The starting design was a 68-residue minibinder with three helices, modelled against a cyclic nucleotide-binding domain-containing protein from a Deltaproteobacteria bacterium. Its first and third helices lay against a helical stretch near the target's C-terminus. The loop after helix 1 reached onto the target's β-strands, and helix 2 touched both surfaces.

Target sequence: MRSAAARKQPEAAGQYDAAVERRVEYLRSVSLFDEIAADHDALYYFASIMEDRAYEPGVDILTEGSASSEMFILMTGTASVFKKTPEGDAFRVAILKSEAHAFFGEGGLIHDEVKTATITSDTACHCLVLSRKAFQDFGDRHPEWALPFYRRIAASVLTRLRKANDDMMVLYKALVSEIRGH

Starting binder: MKTNKEILKAVAKVFKEGPAEALEFSMDEESRLEVRKERMAKHGLEEFSDVKTEEELIEKIKEIAEEN

Predicted complex (target, then binder):
Amino acid sequence: MRSAAARKQPEAAGQYDAAVERRVEYLRSVSLFDEIAADHDALYYFASIMEDRAYEPGVDILTEGSASSEMFILMTGTASVFKKTPEGDAFRVAILKSEAHAFFGEGGLIHDEVKTATITSDTACHCLVLSRKAFQDFGDRHPEWALPFYRRIAASVLTRLRKANDDMMVLYKALVSEIRGH
Amino acid sequence: MKTNKEILKAVAKVFKEGPAEALEFSMDEESRLEVRKERMAKHGLEEFSDVKTEEELIEKIKEIAEEN
Repeated sequence: MRSAAARKQPEAAGQYDAAVERRVEYLRSVSLFDEIAADHDALYYFASIMEDRAYEPGVDILTEGSASSEMFILMTGTASVFKKTPEGDAFRVAILKSEAHAFFGEGGLIHDEVKTATITSDTACHCLVLSRKAFQDFGDRHPEWALPFYRRIAASVLTRLRKANDDMMVLYKALVSEIRGH
Repeated sequence: MKTNKEILKAVAKVFKEGPAEALEFSMDEESRLEVRKERMAKHGLEEFSDVKTEEELIEKIKEIAEEN
């Protein structure tokens, strides 16, 4: 006799919500979901715990210094990320495009995260938002789907760390050449 | 007219700003280059506007560093 958990399957495709299905199709292209992209039921339940949020152009989605326990996936639109110098001048440090399947704030799913930059909508934006609480509850019920997601977060962070180290090497070379300066 | 020393000083400022952003945001390579070129222009480094990849950008910086 097998347990109910071992026999558990998602409901038939005819019971899927059309609005959630549109999220699923977008999520297949988001790199964090690569390991489960072929599992429609996994993507559907993942998508079902997200919320829709809409932003008019020119609105701050996240503000520097604020705390967040939410991850955002940019489903439509373009947003810019700004930091301020100590003198108060803002400069753009990133462009987040839905065409590139951009996401941000995923560190907030793991632990408390204070935002180090302001994210401002350039166009009308529509985000899918995943709270840490919703993700933890989902992971408790479906660790087999949550584990691949954590693995992709780790891989994404390692890739970005490598790029940051490469930038530090360019900085080092530039500084060494400035000192020699001939 | 900028000397290579002045160019490299400005480059160092741009790259000093960049590492934290690399850790916080998922951004495609084209967008990353676009933002980097924008910041370089803000620091007076228009000579990098023609590069088409990050590899070209880095190689051009290395070349300038090696000239003196």

Every structure and binding outcome described here was computed, and none was measured. Each step mutated the baseline, meaning the best design up to that point.

## Step 1: F25Y and K42F

In the binder's loop, F25 sat among the target's V81, A94, L96, F104 and I119, while K42 in helix 2 only grazed target A90 and F91. With F25Y and K42F, predicted binding improved, and both entered the baseline.

Y25 stayed against target V81, A94 and F104, whereas F42 found no lasting partner. Binder K16, L23 and S26 also gained contacts along the target's helix. Tyrosine preserves a ring suited to this hydrophobic patch, but neither mutation can be credited alone.

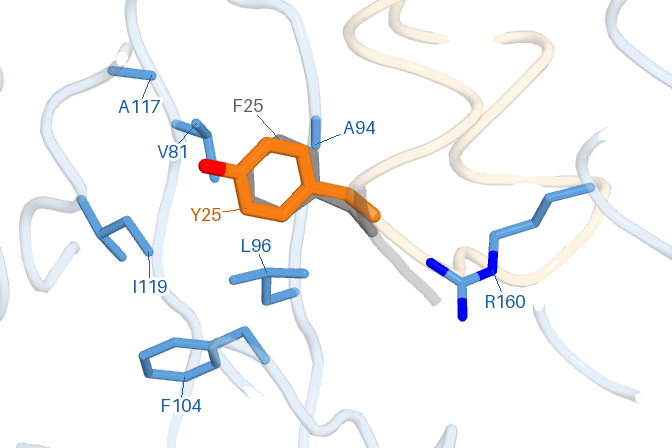
F25Y, with the old side chain in gray, the new one in orange and target residues, including V81, A94 and F104, in blue. Here and below, any dashes link polar atoms that lie close in one sampled model; the description keeps to bonds found in a majority of the models.

## Step 2: E21D

E21D shortened a binder side chain in helix 1 that touched target V93 and formed a salt bridge with target K83. Predicted binding was essentially unchanged, so the baseline kept E21.

Aspartate retained both interactions, suggesting that either acid could reach the lysine. A few contacts elsewhere dropped away at no evident cost.

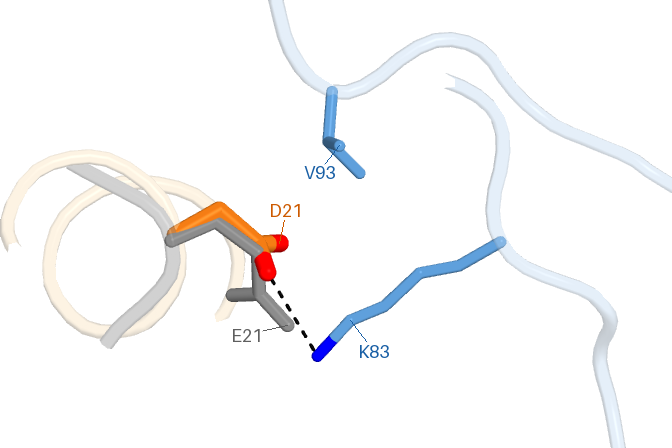
E21D beside target K83 and V93.

## Step 3: D28E and R39D

D28E lengthened a binder loop residue resting on target A100, and R39D reversed the charge of a helix 2 residue lying against target F91. Predicted affinity fell sharply, and the pair was discarded.

The variant could not be placed reliably on the target, leaving no new contacts to interpret. Aspartate lacks arginine's long stem for covering an aromatic ring, which may have mattered, but the loop mutation could also have been responsible.

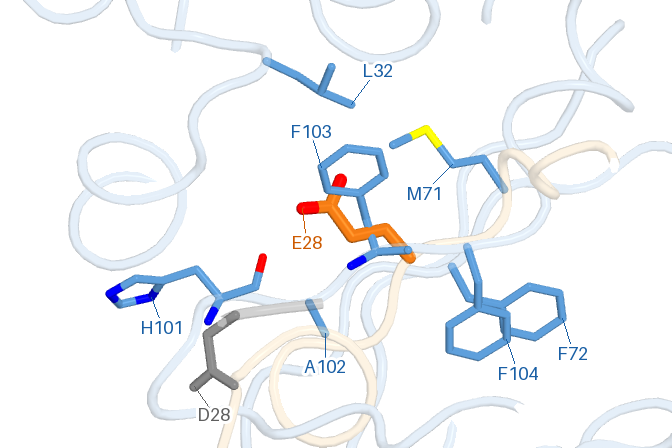
D28E, with the variant overlaid on the earlier pose, near target H101, A102, F103 and F104.

## Step 4: A65T

Binder A65, in helix 3, made only glancing contact with target K173 and S177. After A65T, predicted binding was much weaker, and alanine stayed.

T65 had no persistent target contact, and helix 1 lost contacts with target V170, L175 and E178. Threonine branches close to the backbone and suits helices less well than alanine, so it may have disturbed how the binder's helices fitted together.

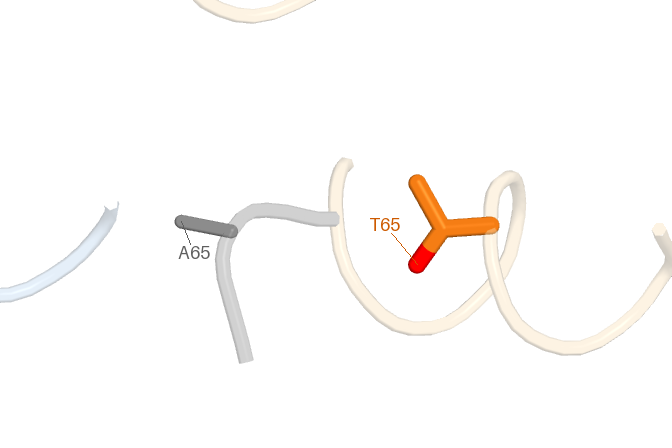
A65T, with the old binder overlaid on the new pose and no target residue near enough to draw.

## Step 5: Y25S

Y25S removed the binder ring that lay against target V81, A94 and F104. Predicted binding was reduced, and the baseline retained Y25.

Serine merely brushed target F103, S156 and R160. The binder settled differently, losing the backbone hydrogen bond between its L23 and target R160. A small polar side chain probably could not fill the space that either phenylalanine or tyrosine had occupied.

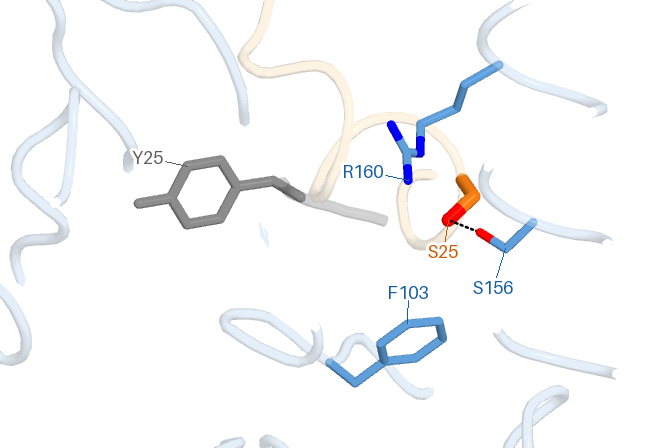
Y25S, with the old binder overlaid on the new pose, near target F103, S156 and R160.

## Step 6: R32Y and F42H

R32Y and F42H both altered the binder's helix 2, where R32 touched target K163 and formed a salt bridge with target D167, and F42 had no regular partner. Predicted affinity fell, and neither was kept.

Y32 still touched K163 and hydrogen-bonded to D167, while H42 remained unengaged. Trading a charge pair for a neutral hydrogen bond is a plausible cost, although helix 1 also lost contacts and the two mutations were not separated.

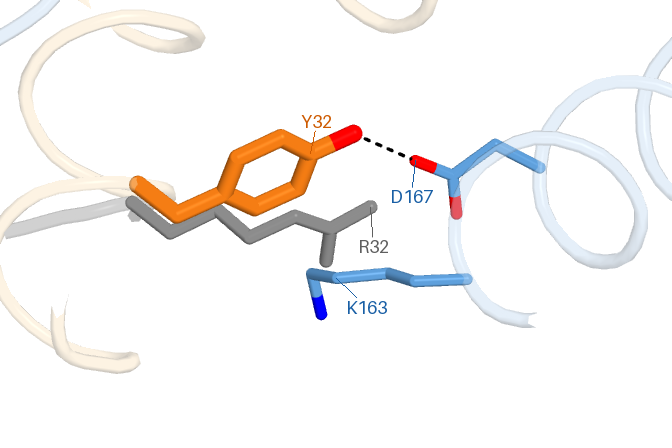
R32Y next to target K163 and D167.

## Step 7: E24D and E30W

Binder E24 hydrogen-bonded to target T116 and, through its backbone, to target R160, while binder E30 had no consistent contact. Combining E24D with E30W weakened predicted binding, so the baseline stood.

D24 formed a salt bridge with target K115 and a backbone hydrogen bond with target G105, but it also sat near the target's acidic E106 and E113. W30 found no partner. Repulsion and lost packing nearby may have outweighed the new bonds, though the tryptophan could have contributed.

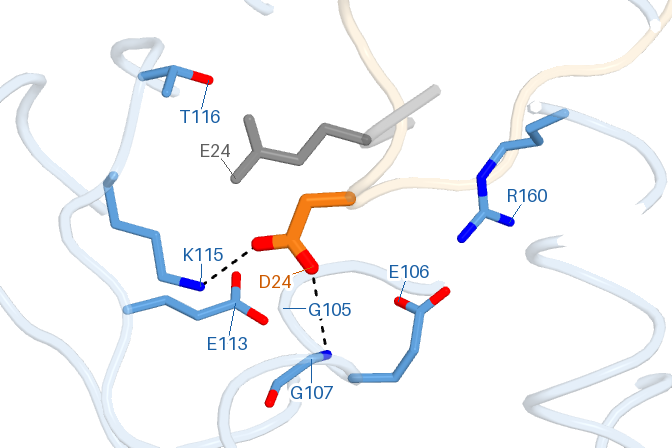
E24D among target G105, E106, E113, K115, T116 and R160.

## Step 8: P19K and S26M

P19K replaced a binder proline in helix 1 that skimmed target A164, and S26M replaced a loop serine that touched target R160. Predicted affinity rose, and both were carried forward.

M26 lay against target F103, while K19 had no stable contact. Helix 1 exchanged some contacts for others, with binder L8 now reaching target L175 and E178, and binder V11 reaching target L171. Methionine's flexible, nonpolar chain suits an aromatic neighbour, and removing proline may have relaxed the helix. Either could explain the gain.

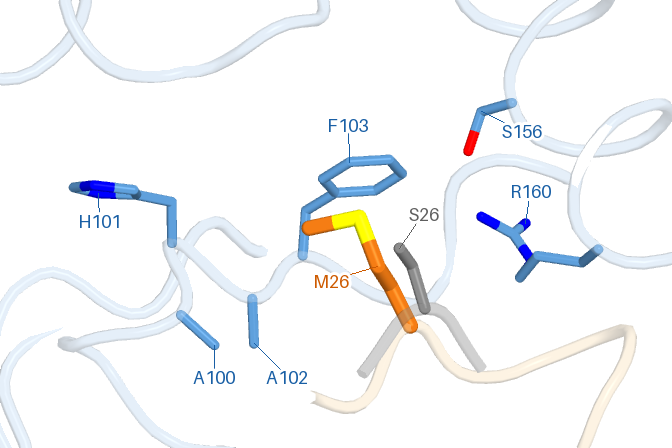
S26M with nearby target residues, including F103 and R160.

## Step 9: E21D

E21D was tried on the updated baseline, where binder E21 still paired with target K83 and touched target V93. This time predicted binding was stronger, and D21 joined the baseline.

Aspartate kept the salt bridge and nestled against both residues. Nearby, binder K19 now touched target A164 and hydrogen-bonded to target N165. The shorter acid may have let helix 1 settle so that this lysine could engage, an option missing in step 2, when position 19 was proline.

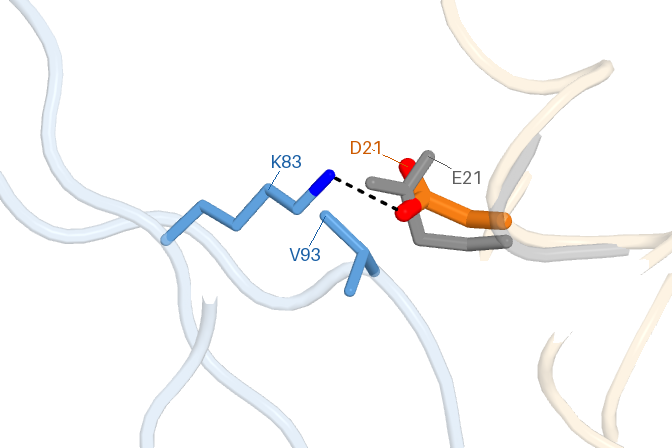
E21D on the updated baseline, with target K83 and V93.

## Step 10: K19Y and S31L

Binder K19 contacted target A164 and N165, and binder S31 in helix 2 rested on target I95. K19Y with S31L greatly reduced predicted binding, and both were dropped.

Y19 touched target A164 and M168 but lacked the hydrogen bond to N165. L31 reached target I95 and K97, while binder E30 lost its salt bridge to K97. At either site, extra bulk may have displaced a useful polar interaction.

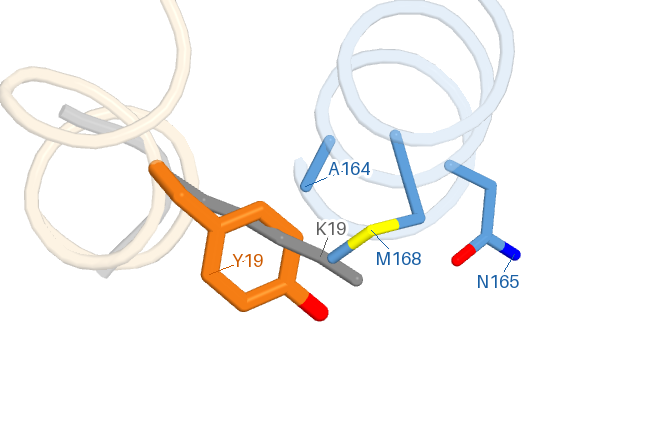
K19Y alongside target A164, N165 and M168.

## Step 11: R39K

R39K exchanged one positive side chain for another where the binder lay against target F91. Predicted affinity held about level, and R39 remained.

Lysine made the same contact, probably because its long hydrocarbon stem could lie along the ring much as arginine's did.

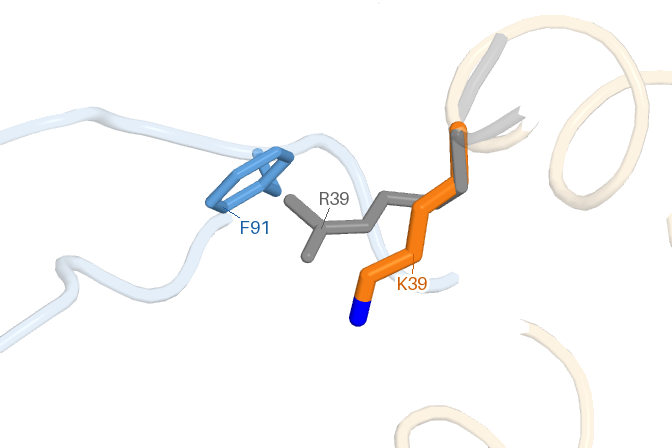
R39K beside target F91.

## Step 12: A22S and R39K

Binder A22 in helix 1 lightly touched target R160, and binder R39 leaned on target F91. A22S plus R39K left predicted binding about the same, and neither was adopted.

S22 stayed at the margin of target R160 and A164. K39 no longer held a consistent contact, which suggests that touching F91 was not essential.

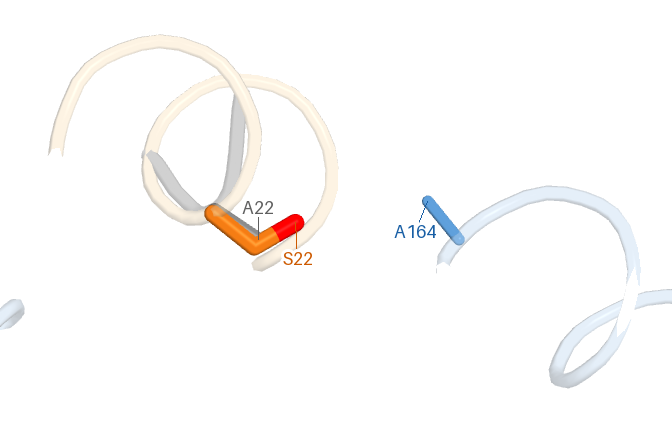
A22S near target A164.

## Step 13: A65L

A65L enlarged the binder's helix 3 alanine, which by now sat against target A174. Predicted binding was weaker, so the baseline kept A65.

Leucine touched the same residue, but binder I61 lost its contact with target L171. The larger side chain may have nudged helix 3 away. Leucine is more comfortable in a helix than threonine, which could explain the milder loss than in step 4, although the baselines differed.

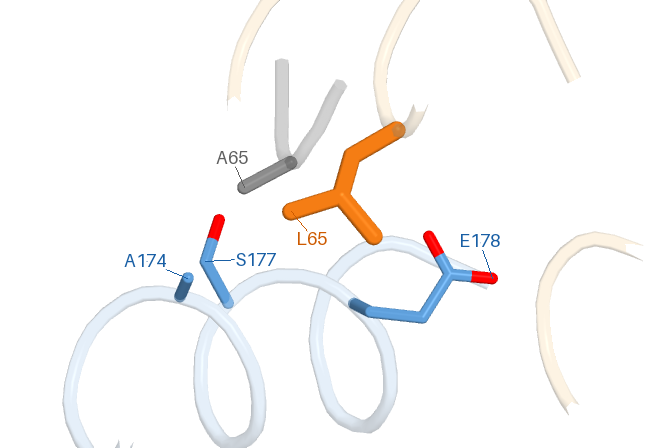
A65L facing target A174, S177 and E178.

## Step 14: R32Y and R39K

Binder R32 now lay against target K163 despite their like charges, and binder R39 still touched target F91. With R32Y and R39K, predicted affinity fell, and both arginines were retained.

K39 kept its contact, but Y32 had no lasting partner. The binder moved, with its L8, V11 and F15 losing contacts on the target's helix. Because R39K alone had been neutral on this baseline, R32Y was the likelier cause, consistent with step 6.

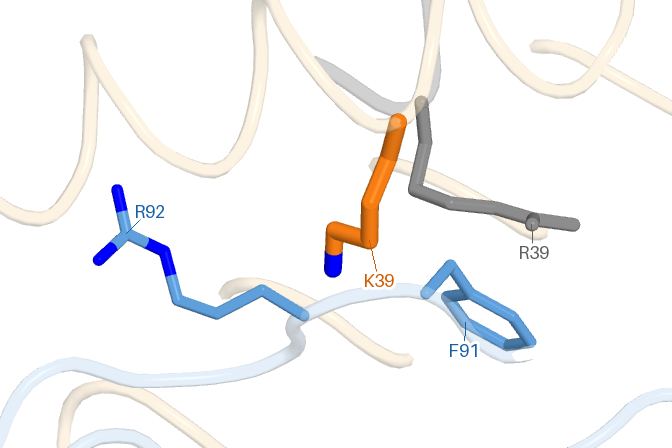
R39K with target F91 and R92.

## Step 15: F15L and M27F

F15L changed a binder residue in helix 1 that covered target D167 and L171, and M27F changed a loop residue lying on target A94 and I95. Predicted binding was far weaker, and the pair was set aside.

L15 scarcely reached its former partners, while F27 turned toward target L96, A102 and F103. Binder K19 also lost its hydrogen bond to target N165. Thinner packing on the helix, a rearranged loop or both could account for the drop.

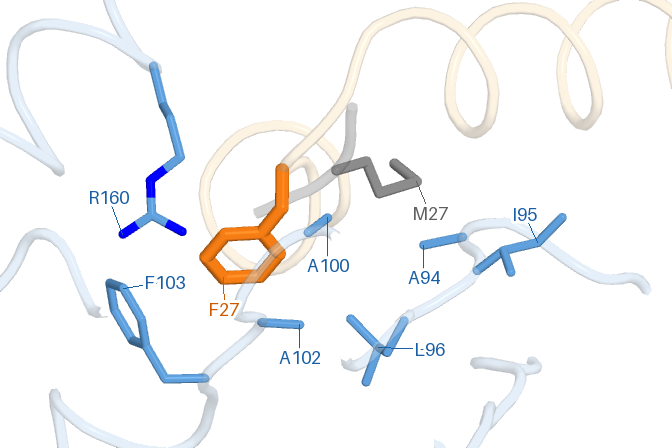
M27F among target A94, I95, L96, A102 and F103.

## The final design and what the target favors

The best design was the baseline from step 9, carrying P19K, E21D, F25Y, S26M and K42F. Its predicted binding was much stronger than the starting design's, and its interface was modelled with confidence.

Final binder: MKTNKEILKAVAKVFKEGKADALEYMMDEESRLEVRKERMAFHGLEEFSDVKTEEELIEKIKEIAEEN

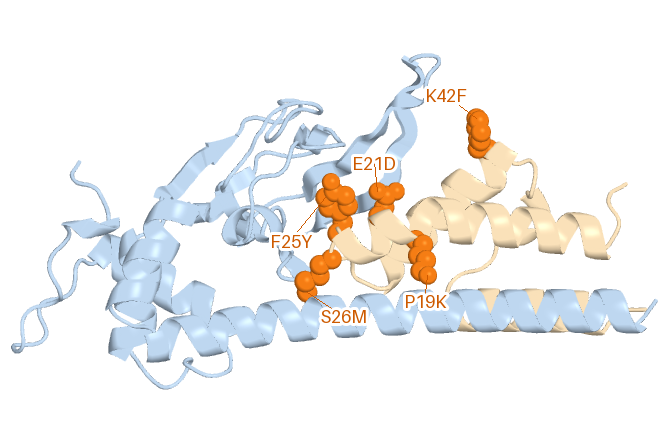
The final complex, with the target in pale blue, the binder in pale orange and side chains that differ from the start as orange spheres.

On the target's strands and adjoining loop, the predictions favored a hydrophobic binder loop: an aromatic ring at position 25 against target V81, A94 and L96, with methionines at 26 and 27 against target F103 and the A94 and I95 pair. Along the target's helix, binder L8, V11, F15, I58 and I61 supplied nonpolar cover for target V170, L171, A174 and L175, and binder position 65 did best as a small alanine.

Around these patches, the favored design used polar partners. Binder D21 paired with target K83, and outperformed glutamate only in the background containing K19 and M26. Binder K19 hydrogen-bonded to target N165, acids in helix 2 met target R92 and K97, and binder R36 met target D167. Binder position 39 accepted either arginine or lysine.

The predictions argued against serine at binder position 25, threonine or leucine at 65, and probably tyrosine at 32. They also disfavored D28E with R39D, E24D with E30W, K19Y with S31L, and F15L with M27F, though those warnings apply to the pairs rather than to any single mutation.